Designing a minibinder against fucose mutarotase

The target was fucose mutarotase.

Target sequence: MPLNGIPFIISPDLLHTLSSAGHGDEIVLADAHFPTSSVCRGGCKEIRADGCHNIPDLLDAILKLYPLDPYVPHPATVMRVVPNDPLLMSGQDPPIWQRYIEIIKKYYASDDVGHLDRFDFYDQARKSFAVVATGEVAQYGNIIIKKGIVKLES

Starting binder sequence: SREEEIERVRRKFERALRKLERSKNPEVREFARKALRWFREAERDGDIDLMEHFYEDAKNMVKLDEAAQ

In silico complex, binder last:
Amino acid sequence: MPLNGIPFIISPDLLHTLSSAGHGDEIVLADAHFPTSSVCRGGCKEIRADGCHNIPDLLDAILKLYPLDPYVPHPATVMRVVPNDPLLMSGQDPPIWQRYIEIIKKYYASDDVGHLDRFDFYDQARKSFAVVATGEVAQYGNIIIKKGIVKLES
Amino acid sequence: SREEEIERVRRKFERALRKLERSKNPEVREFARKALRWFREAERDGDIDLMEHFYEDAKNMVKLDEAAQ
């Protein structure tokens, strides 16, 4: 059931998860290529969002509610392009990363993201609080976001 | 059989892995070491789908590495 102030793209299960995460906990927004169920077999919470085909829209909605950790250099982290990938050789980042940076800048004073190699990303993901499995088809669309603290001013 | 499927995926992965371990690019060799760790965990768990996933990762890296030489 929808609520005022809560973007409709955020399911009740996702909302509960976002609220339950503590300061410093991490949540992964996973693209369709990510092996979410297998990665989460060992303990992280799996959230299904297969009907969400646009991680940038989901991220924008989440960051209205979910504070990023201001005590680390990169509270948002993407999966590094693998060695020798033509994308890397061309010097171009995956286009979806620029979209993430633009969204983060709306809510946070940061203009870049952290990077983890593919298997280090898998290691971090299985230790995360939750992985949100989406239908995003862009390659290298996975992003980890680290929760900060809520400012009580309003 | 399930054991036959596991053995087939294992052999395919190991062939790809050997090519990656011989790469002149140290980043490719590090990729191989990490892929092997995850593959062995998947194999221990009997997770054939995840084993196939890591085989595909390794196979794709072989193609990229050979093209970059």
């Amino acid at each position: 059931m929808p609520l005022n102030g809560i973007p409709f793209i955020i399911s009740p299960d996702l909302l509960h998860t976002l609220s339950s995460a503590g300061h410093g906990d991490e949540i992964v927004l996973a693209d369709a290529h990510f092996p979410t169920s297998s990665v989460c077999r060992g303990g992280c919470k799996e959230i299904r969002a297969d009907g969400c085909h646009n991680i940038p829209d989901l991220l924008d909605a989440i960051l209205k509610l979910y504070p990023l950790d201001p005590y680390v250099p990169h509270p948002a982290t993407v999966m590094r392009v693998v060695p020798n990938d033509p994308l890397l050789m061309s010097g171009q980042d995956p286009p979806i990363w620029q979209r993430y940076i633009e969204i983060i800048k709306k809510y946070y004073a940061s203009d870049d993201v952290g990077h983890l190699d593919r298997f280090d990303f898998y290691d971090q993901a299985r230790k995360s609080f939750a992985v949100v499995a989406t239908g995003e088809v862009a390659q290298y669309g996975n992003i980890i976001i680290k929760k900060g603290i809520v400012k009580l001013e309003s | 059989s399930r054991e036959e499927e596991i053995e087939r995926v294992r052999r395919k992965f190991e062939r790809a892995l050997r090519k990656l371990e011989r790469s002149k690019n140290p980043e490719v060799r590090e990729f191989a070491r990490k892929a092997l760790r995850w593959f062995r965990e998947a194999e221990r768990d009997g997770d054939i789908d995840l084993m196939e996933h890591f085989y595909e990762d390794a196979k794709n890296m072989v193609k990229l590495d050979e093209a970059a030489q």

Every structure and outcome here is a computed prediction about the interface, and none comes from a laboratory measurement.

Trial 1. The edit K59R changed the binder's Lys59, a helix 3 residue with no lasting contact with the target. With it applied, binding was predicted to stay about the same as in the starting design, which remained the reference, meaning the best design so far. Arg59 did not engage the target either. Exchanging one positive side chain for another outside the interface probably gave the target little to respond to.

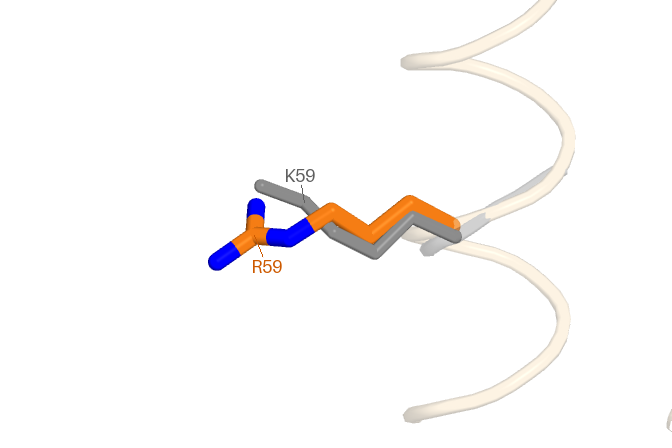
The K59R site, with the old side chain gray and the new one orange; target residues, blue in these close-ups, are too distant to appear. Only one of the repeated predictions is pictured each time, with dashes for its possible hydrogen bonds; the description keeps to bonds found in a majority of the models.

Trial 2. E27S+W38M altered binder helix 2, where Glu27 lay against the target's Pro83. Trp38 touched the target's Val39, Phe119, Tyr122, Asp123 and Arg126, and hydrogen-bonded to Asp123. Compared with the reference, the pair was predicted to be worse and was dropped. Ser27 still met Pro83, but Met38 reached only Phe119 and Asp123. A thin, flexible chain probably covered this patch less well than a broad ring, although the edits were not separated.

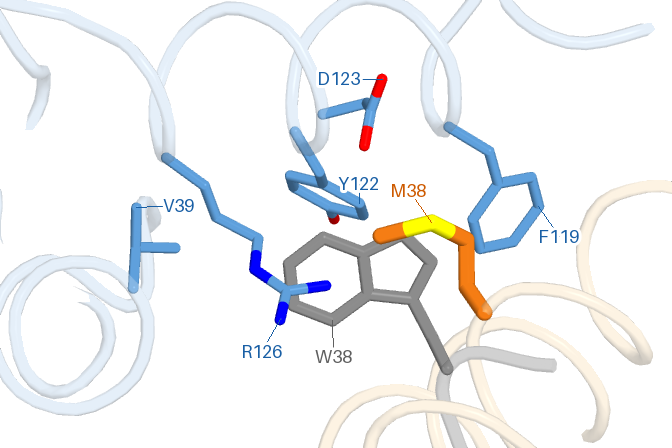
W38M with target residues Val39, Phe119, Tyr122, Asp123 and Arg126.

Trial 3. L50I replaced Leu50 of binder helix 3, which rested on the target's Pro35 and Ser38. Upon this edit, the complex was predicted to form less readily, so the leucine stayed. Ile50 kept Ser38 but lost Pro35, and the binder's Asp47 lost its hydrogen bond to Ser38. Isoleucine has the same volume as leucine but branches closer to the backbone, which may have left it short of the proline.

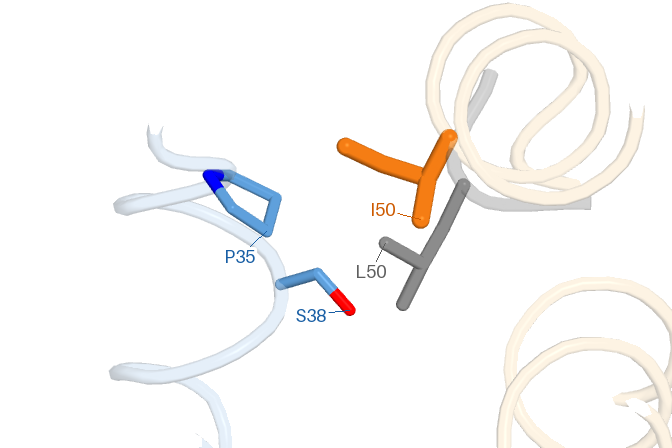
L50I with target residues Pro35 and Ser38.

Trial 4. L50F changed the same binder leucine, beside the target's Pro35 and Ser38. When it was applied, the modelled interaction strengthened, and this design became the reference. Phe50 kept both partners and extended to the target's Val39, while the binder's Trp38 gave up Val39 and its hydrogen bond to Asp123. The larger, flat ring probably filled this site more completely, and proline is a good packing partner for aromatic rings.

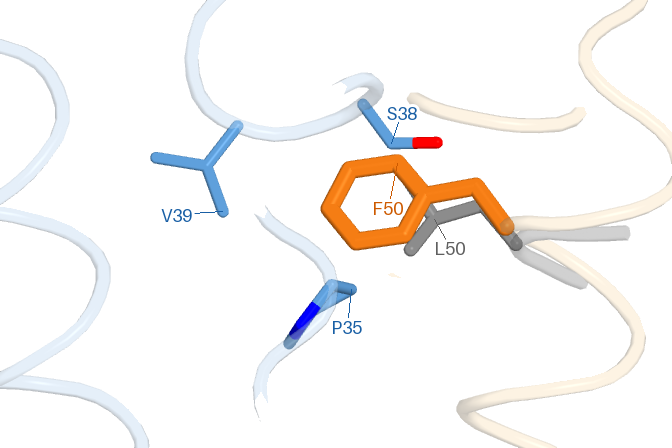
L50F with target residues Pro35, Ser38 and Val39.

Trial 5. F50L+D57H changed the binder's Phe50, which covered the target's Pro35, Ser38 and Val39, and Asp57 in helix 3, which formed a salt bridge with the target's Arg118. Against the reference, the computed outcome was far worse, and the pair was discarded. Leu50 fell short of Val39, while His57 touched and hydrogen-bonded to Arg118 without pairing charges. Undoing the previous gain probably explained part of the drop, and histidine may have added to it.

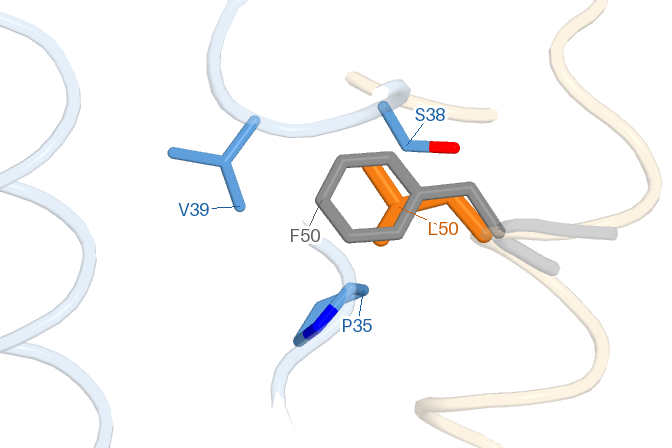
F50L with target residues Pro35, Ser38 and Val39.

Trial 6. D47E+L64N first involved the binder's loop residue Asp47, which hydrogen-bonded to the target's Ser38 and formed a salt bridge with its Arg41. Leu64, in helix 3, lay against the target's Asn84 and Asp85. With both edits, the complex was expected to form less readily, and neither was kept. Glu47 preserved the salt bridge but lost Ser38, while Asn64 traded the leucine's packing for a hydrogen bond to the backbone of the target's Pro83. Glutamate may have been too long for the serine, but either edit could have been responsible.

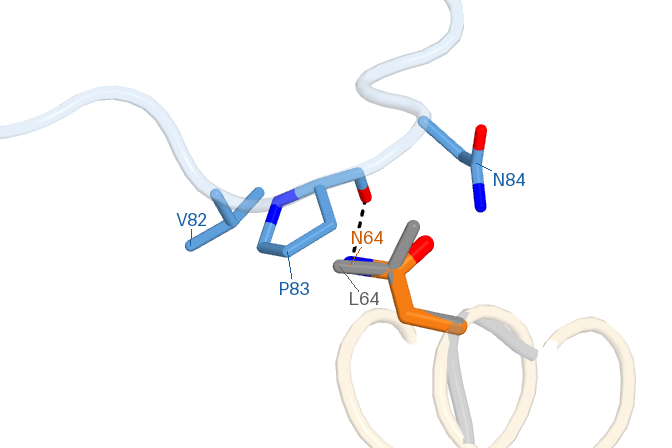
L64N with target residues Val82, Pro83 and Asn84, the old binder laid onto the new pose.

Trial 7. W38F replaced the binder's Trp38, which in this reference touched the target's Phe119, Tyr122, Asp123 and Arg126. With the edit in place, predicted binding was essentially unchanged, and the reference stood. Phe38 kept all these partners, which methionine had failed to do in trial 2. This suggested that an aromatic face mattered more than the particular ring.

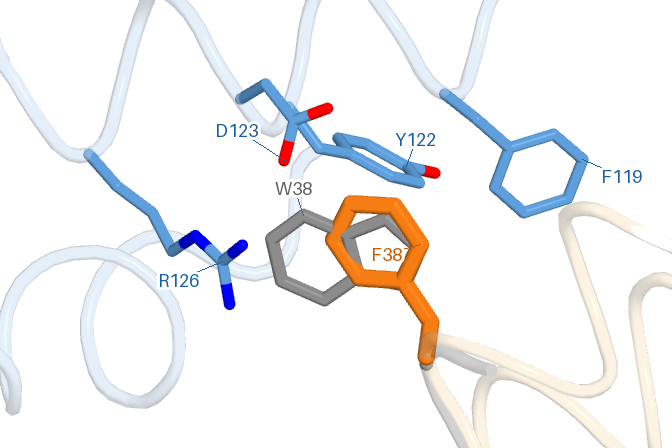
W38F with target residues Phe119, Tyr122, Asp123 and Arg126.

Trial 8. N25D+K34L changed the binder's Asn25, a loop residue that only grazed the target's Asn84, and Lys34 in helix 2. The lysine rested on the target's Phe119 and formed salt bridges with Asp117 and Asp120. The pair was predicted to be about equivalent to the reference and was not adopted. Asp25 remained marginal, and Leu34 kept only Phe119. The lost salt bridges may have been worth little, as is common where charges are exposed to water.

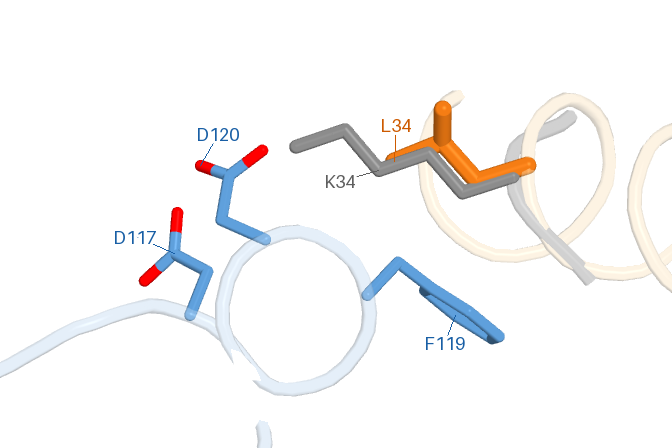
K34L with target residues Asp117, Phe119 and Asp120.

Trial 9. F54I+L64N altered binder helix 3, where Phe54 touched the target's Phe119 and Tyr122, and Leu64 touched its Asn84 and Asp85. Upon these edits, the complex was predicted to form more readily, and both entered the reference. Ile54 retained only Phe119, while Asn64 lay against Asn84 and Pro86. The binder's Trp38 regained the target's Val39 and its hydrogen bond to Asp123, and Lys34 now packed against Asp120. A smaller residue at 54 may have let helix 2 settle, and asparagine may have suited the largely polar target loop. Neither edit was tested alone, however, and L64N had also been part of the weaker pair in trial 6.

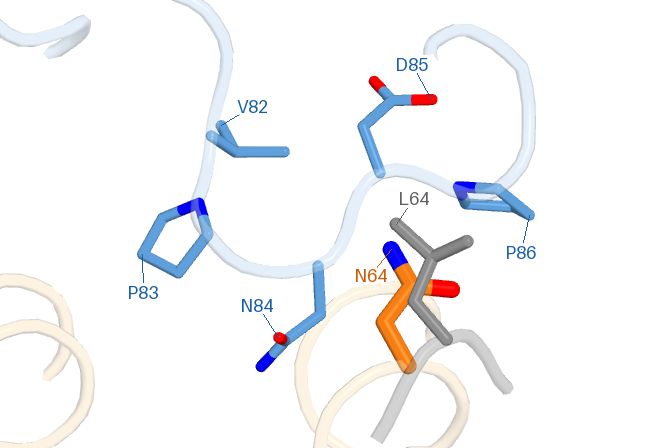
L64N with target residues Val82, Pro83, Asn84, Asp85 and Pro86.

Trial 10. W38F was applied to the new reference, where the binder's Trp38 touched the target's Val39, Phe119, Tyr122, Asp123 and Arg126 and hydrogen-bonded to Asp123. Modelled binding held about steady, and tryptophan was retained. Phe38 lost Val39 and, lacking a ring nitrogen, the hydrogen bond, but kept the other contacts. Packing against the target helix therefore seemed to be this position's main contribution.

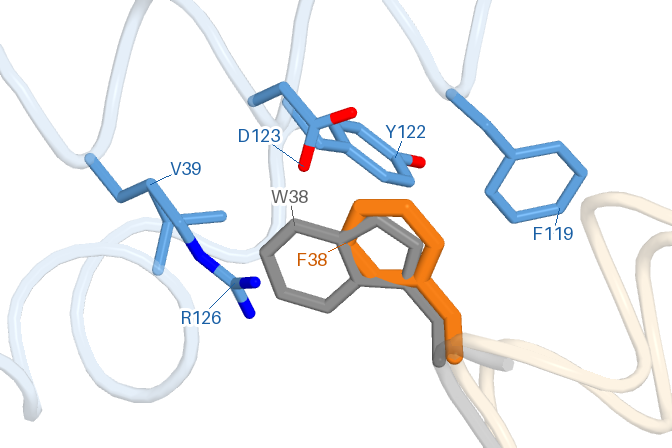
W38F with target residues Val39, Phe119, Tyr122, Asp123 and Arg126.

Trial 11. D57L+M61F changed the binder's Asp57, which lay against the target's Arg118 in a salt bridge, and Met61 in helix 3, which touched the target's Val82 and Pro83. Relative to the reference, the prediction was about level, so neither edit was carried forward. Leu57 packed against Arg118 and Phe119, while Phe61 kept only Val82. New nonpolar contact may have offset the losses.

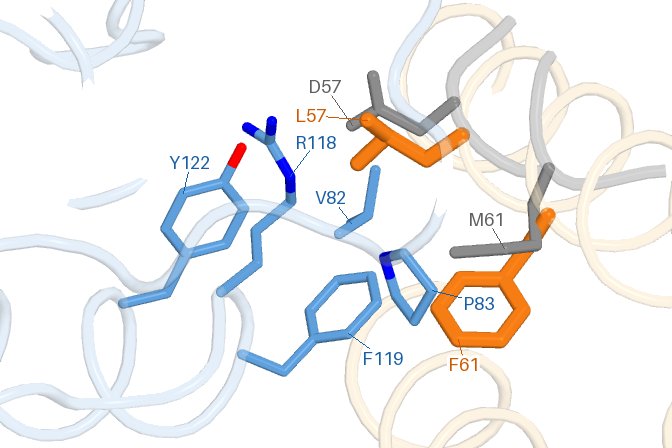
D57L+M61F with target residues Val82, Pro83, Arg118, Phe119 and Tyr122.

Trial 12. A35L replaced Ala35 of binder helix 2, which sat against the target's Phe119. Upon this edit, the complex was predicted to form far less readily, and alanine was kept. Leu35 still touched Phe119, but the binder's Trp38 lost the target's Val39 and its hydrogen bond to Asp123, and Lys34 no longer packed against Asp120. Alanine probably allowed a close approach to Phe119, which the extra bulk disturbed.

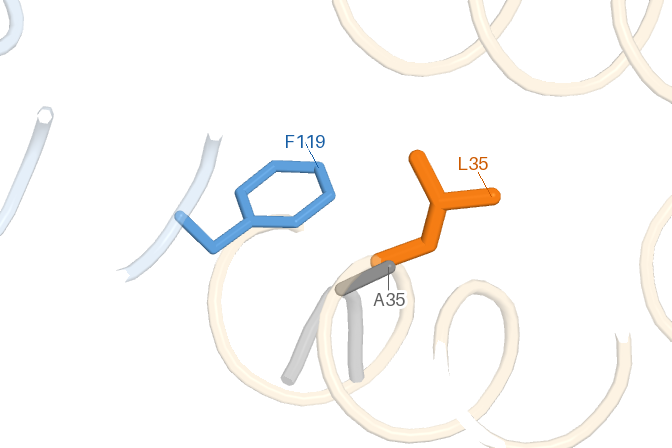
A35L with target residue Phe119.

Trial 13. D57L alone replaced the binder's Asp57, the salt-bridge partner of the target's Arg118. When it was applied, binding was expected to remain much the same, and the reference did not change. Leu57 again lay against Arg118 and Phe119. Arginine offers a hydrocarbon stem as well as a charged tip, so nonpolar packing could apparently stand in for the charge pair.

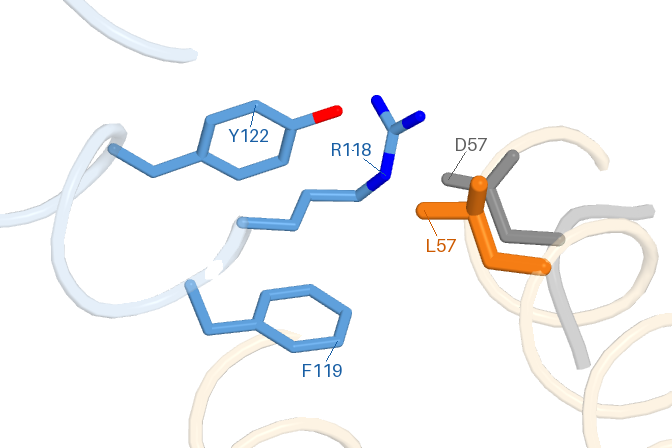
D57L with target residues Arg118, Phe119 and Tyr122.

Trial 14. F50Y+D57L changed the binder's Phe50, now touching the target's Pro35, Ser38 and Tyr122, along with Asp57, the partner of the target's Arg118. Compared with the reference, the pair was predicted to be far worse and was set aside. Leu57 made the same contacts as before, but Tyr50 lost Tyr122, and the binder's Trp38 lost the target's Val39. Since D57L alone had been neutral, tyrosine was the likely cause. Its hydroxyl may have been crowded, or buried without a partner.

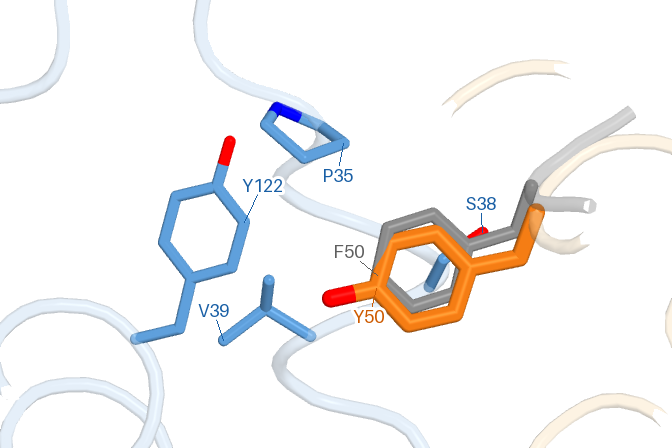
F50Y with target residues Pro35, Ser38, Val39 and Tyr122.

Trial 15. F31V+A35L replaced Phe31 and Ala35 of binder helix 2, both of which touched the target's Phe119. With these edits, the modelled complex formed far less readily, and both were dropped. Both new residues still met Phe119, and Val31 also reached the target's Pro83, but the binder's Met61 lost Val82 and Pro83. A35L had been very costly alone, so a smaller neighbour apparently failed to compensate. The effect of F31V itself remained unknown.

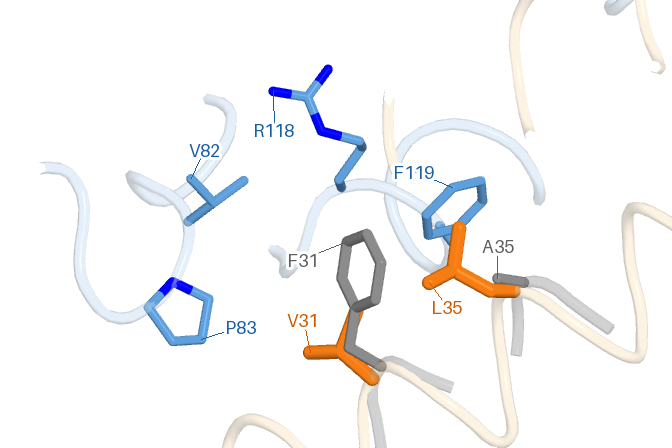
F31V+A35L with target residues Val82, Pro83, Arg118 and Phe119.

Trial 16. N60Q changed Asn60 of binder helix 3, which had no persistent target contact. With it applied, predicted binding was about unchanged, and the reference stayed. Gln60 also remained clear of the target, so lengthening this amide side chain probably had little bearing on the interface.

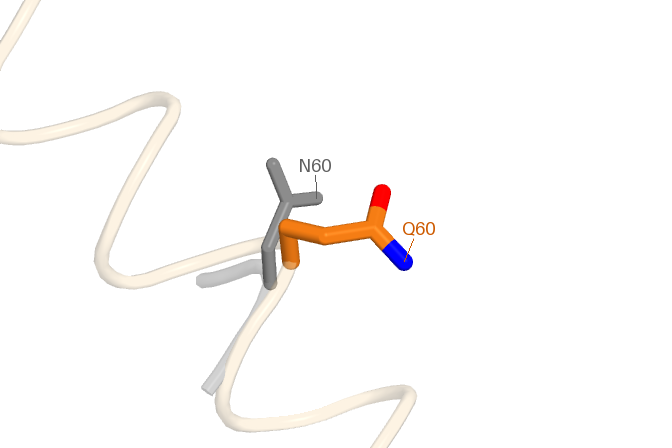
The N60Q site, with no target residue near enough to be drawn.

Trial 17. K34R+M61W changed the binder's Lys34, which touched the target's Phe119 and formed a salt bridge with Asp120, and Met61, which rested on the target's Val82 and Pro83. Against the reference, the computed result was far worse, and the pair was rejected. Arg34 added a salt bridge to Asp117, and Trp61 kept the methionine's partners. However, the binder's Asn64 shifted from the target's Pro86 toward Pro83, and its Ala68 lost Asn84. Tryptophan may have displaced the end of helix 3, though neither edit was isolated.

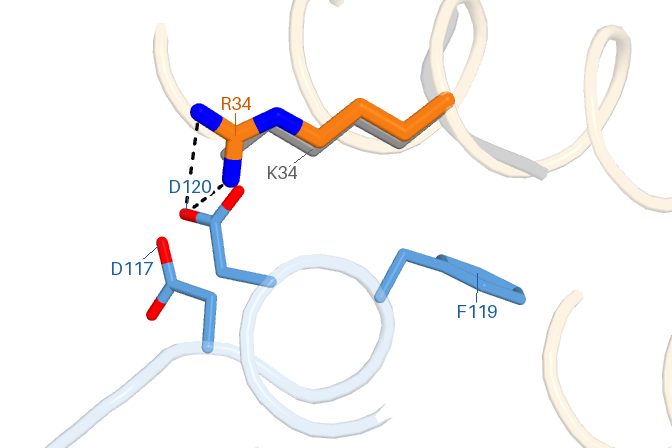
K34R with target residues Asp117, Phe119 and Asp120.

Trial 18. E27V+A35Y replaced the binder's Glu27, beside the target's Pro83, and Ala35, beside its Phe119. Upon these edits, the complex was predicted to form less readily, so the reference was retained. Both positions kept their partners, but the binder's Lys34 and Trp38 suffered the same losses as in trial 12. Crowding at position 35 was again a plausible cause. The contacts did not explain why this pair, with its larger tyrosine, cost less than A35L alone.

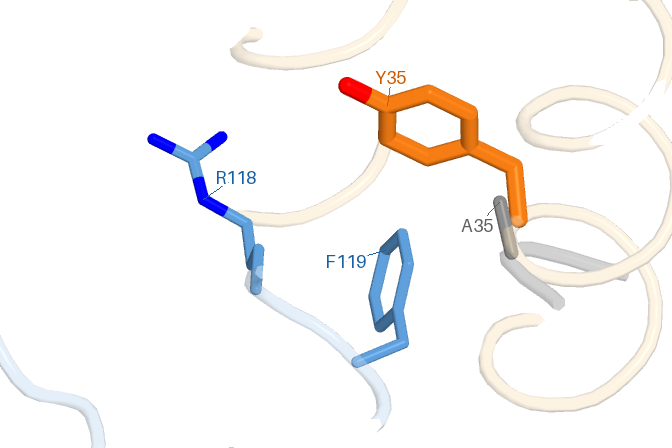
A35Y with target residues Arg118 and Phe119.

The best design overall came from trial 9 and carried L50F+F54I+L64N. It was predicted to be far better than the start, with a confidently modelled interface.

Final binder sequence: SREEEIERVRRKFERALRKLERSKNPEVREFARKALRWFREAERDGDIDFMEHIYEDAKNMVKNDEAAQ

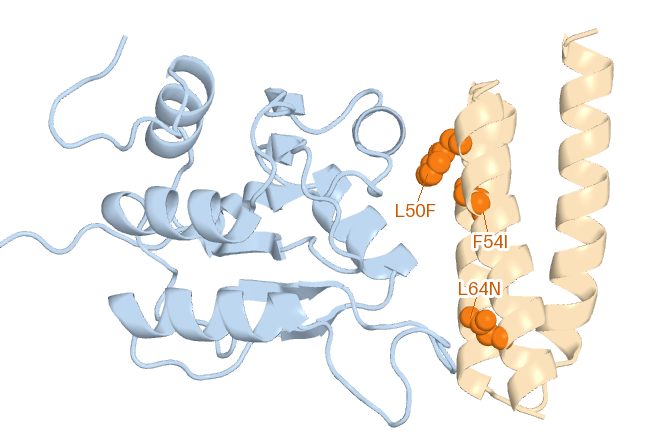
The final complex, with the target pale blue, the binder pale orange and the side chains that differ from the start as orange spheres.

The predictions favored close, largely nonpolar packing around the target's Phe119 and Tyr122. Binder position 35 did best as a small alanine, and position 38 as an aromatic ring, either tryptophan or phenylalanine. Phe31 and Ile54 completed the packing around Phe119. At binder position 50, facing the target's Pro35 and Ser38, phenylalanine was preferred to leucine, and leucine to isoleucine. Along the target loop from Val82 to Pro86, the best design used Met61 and Asn64, though the support for Asn64 and Ile54 applied only to the pair.

Charged contacts looked more flexible. Binder position 57 accepted aspartate or leucine against the target's Arg118, and position 34 tolerated leucine within a paired edit. The best design also kept binder Asp47 against the target's Ser38 and Arg41, and salt bridges from binder Arg37 and Glu41 to the target's Asp123 and Arg126, though none was tested alone. Conservative edits at binder positions 59 and 60 offered no predicted gain.

The predictions argued most clearly against leucine at binder position 35 and isoleucine or tyrosine at 50. Met38, Tyr35, Glu47, His57, Arg34 and Trp61 appeared only in unfavorable pairs, so they called for caution without being individually ruled out.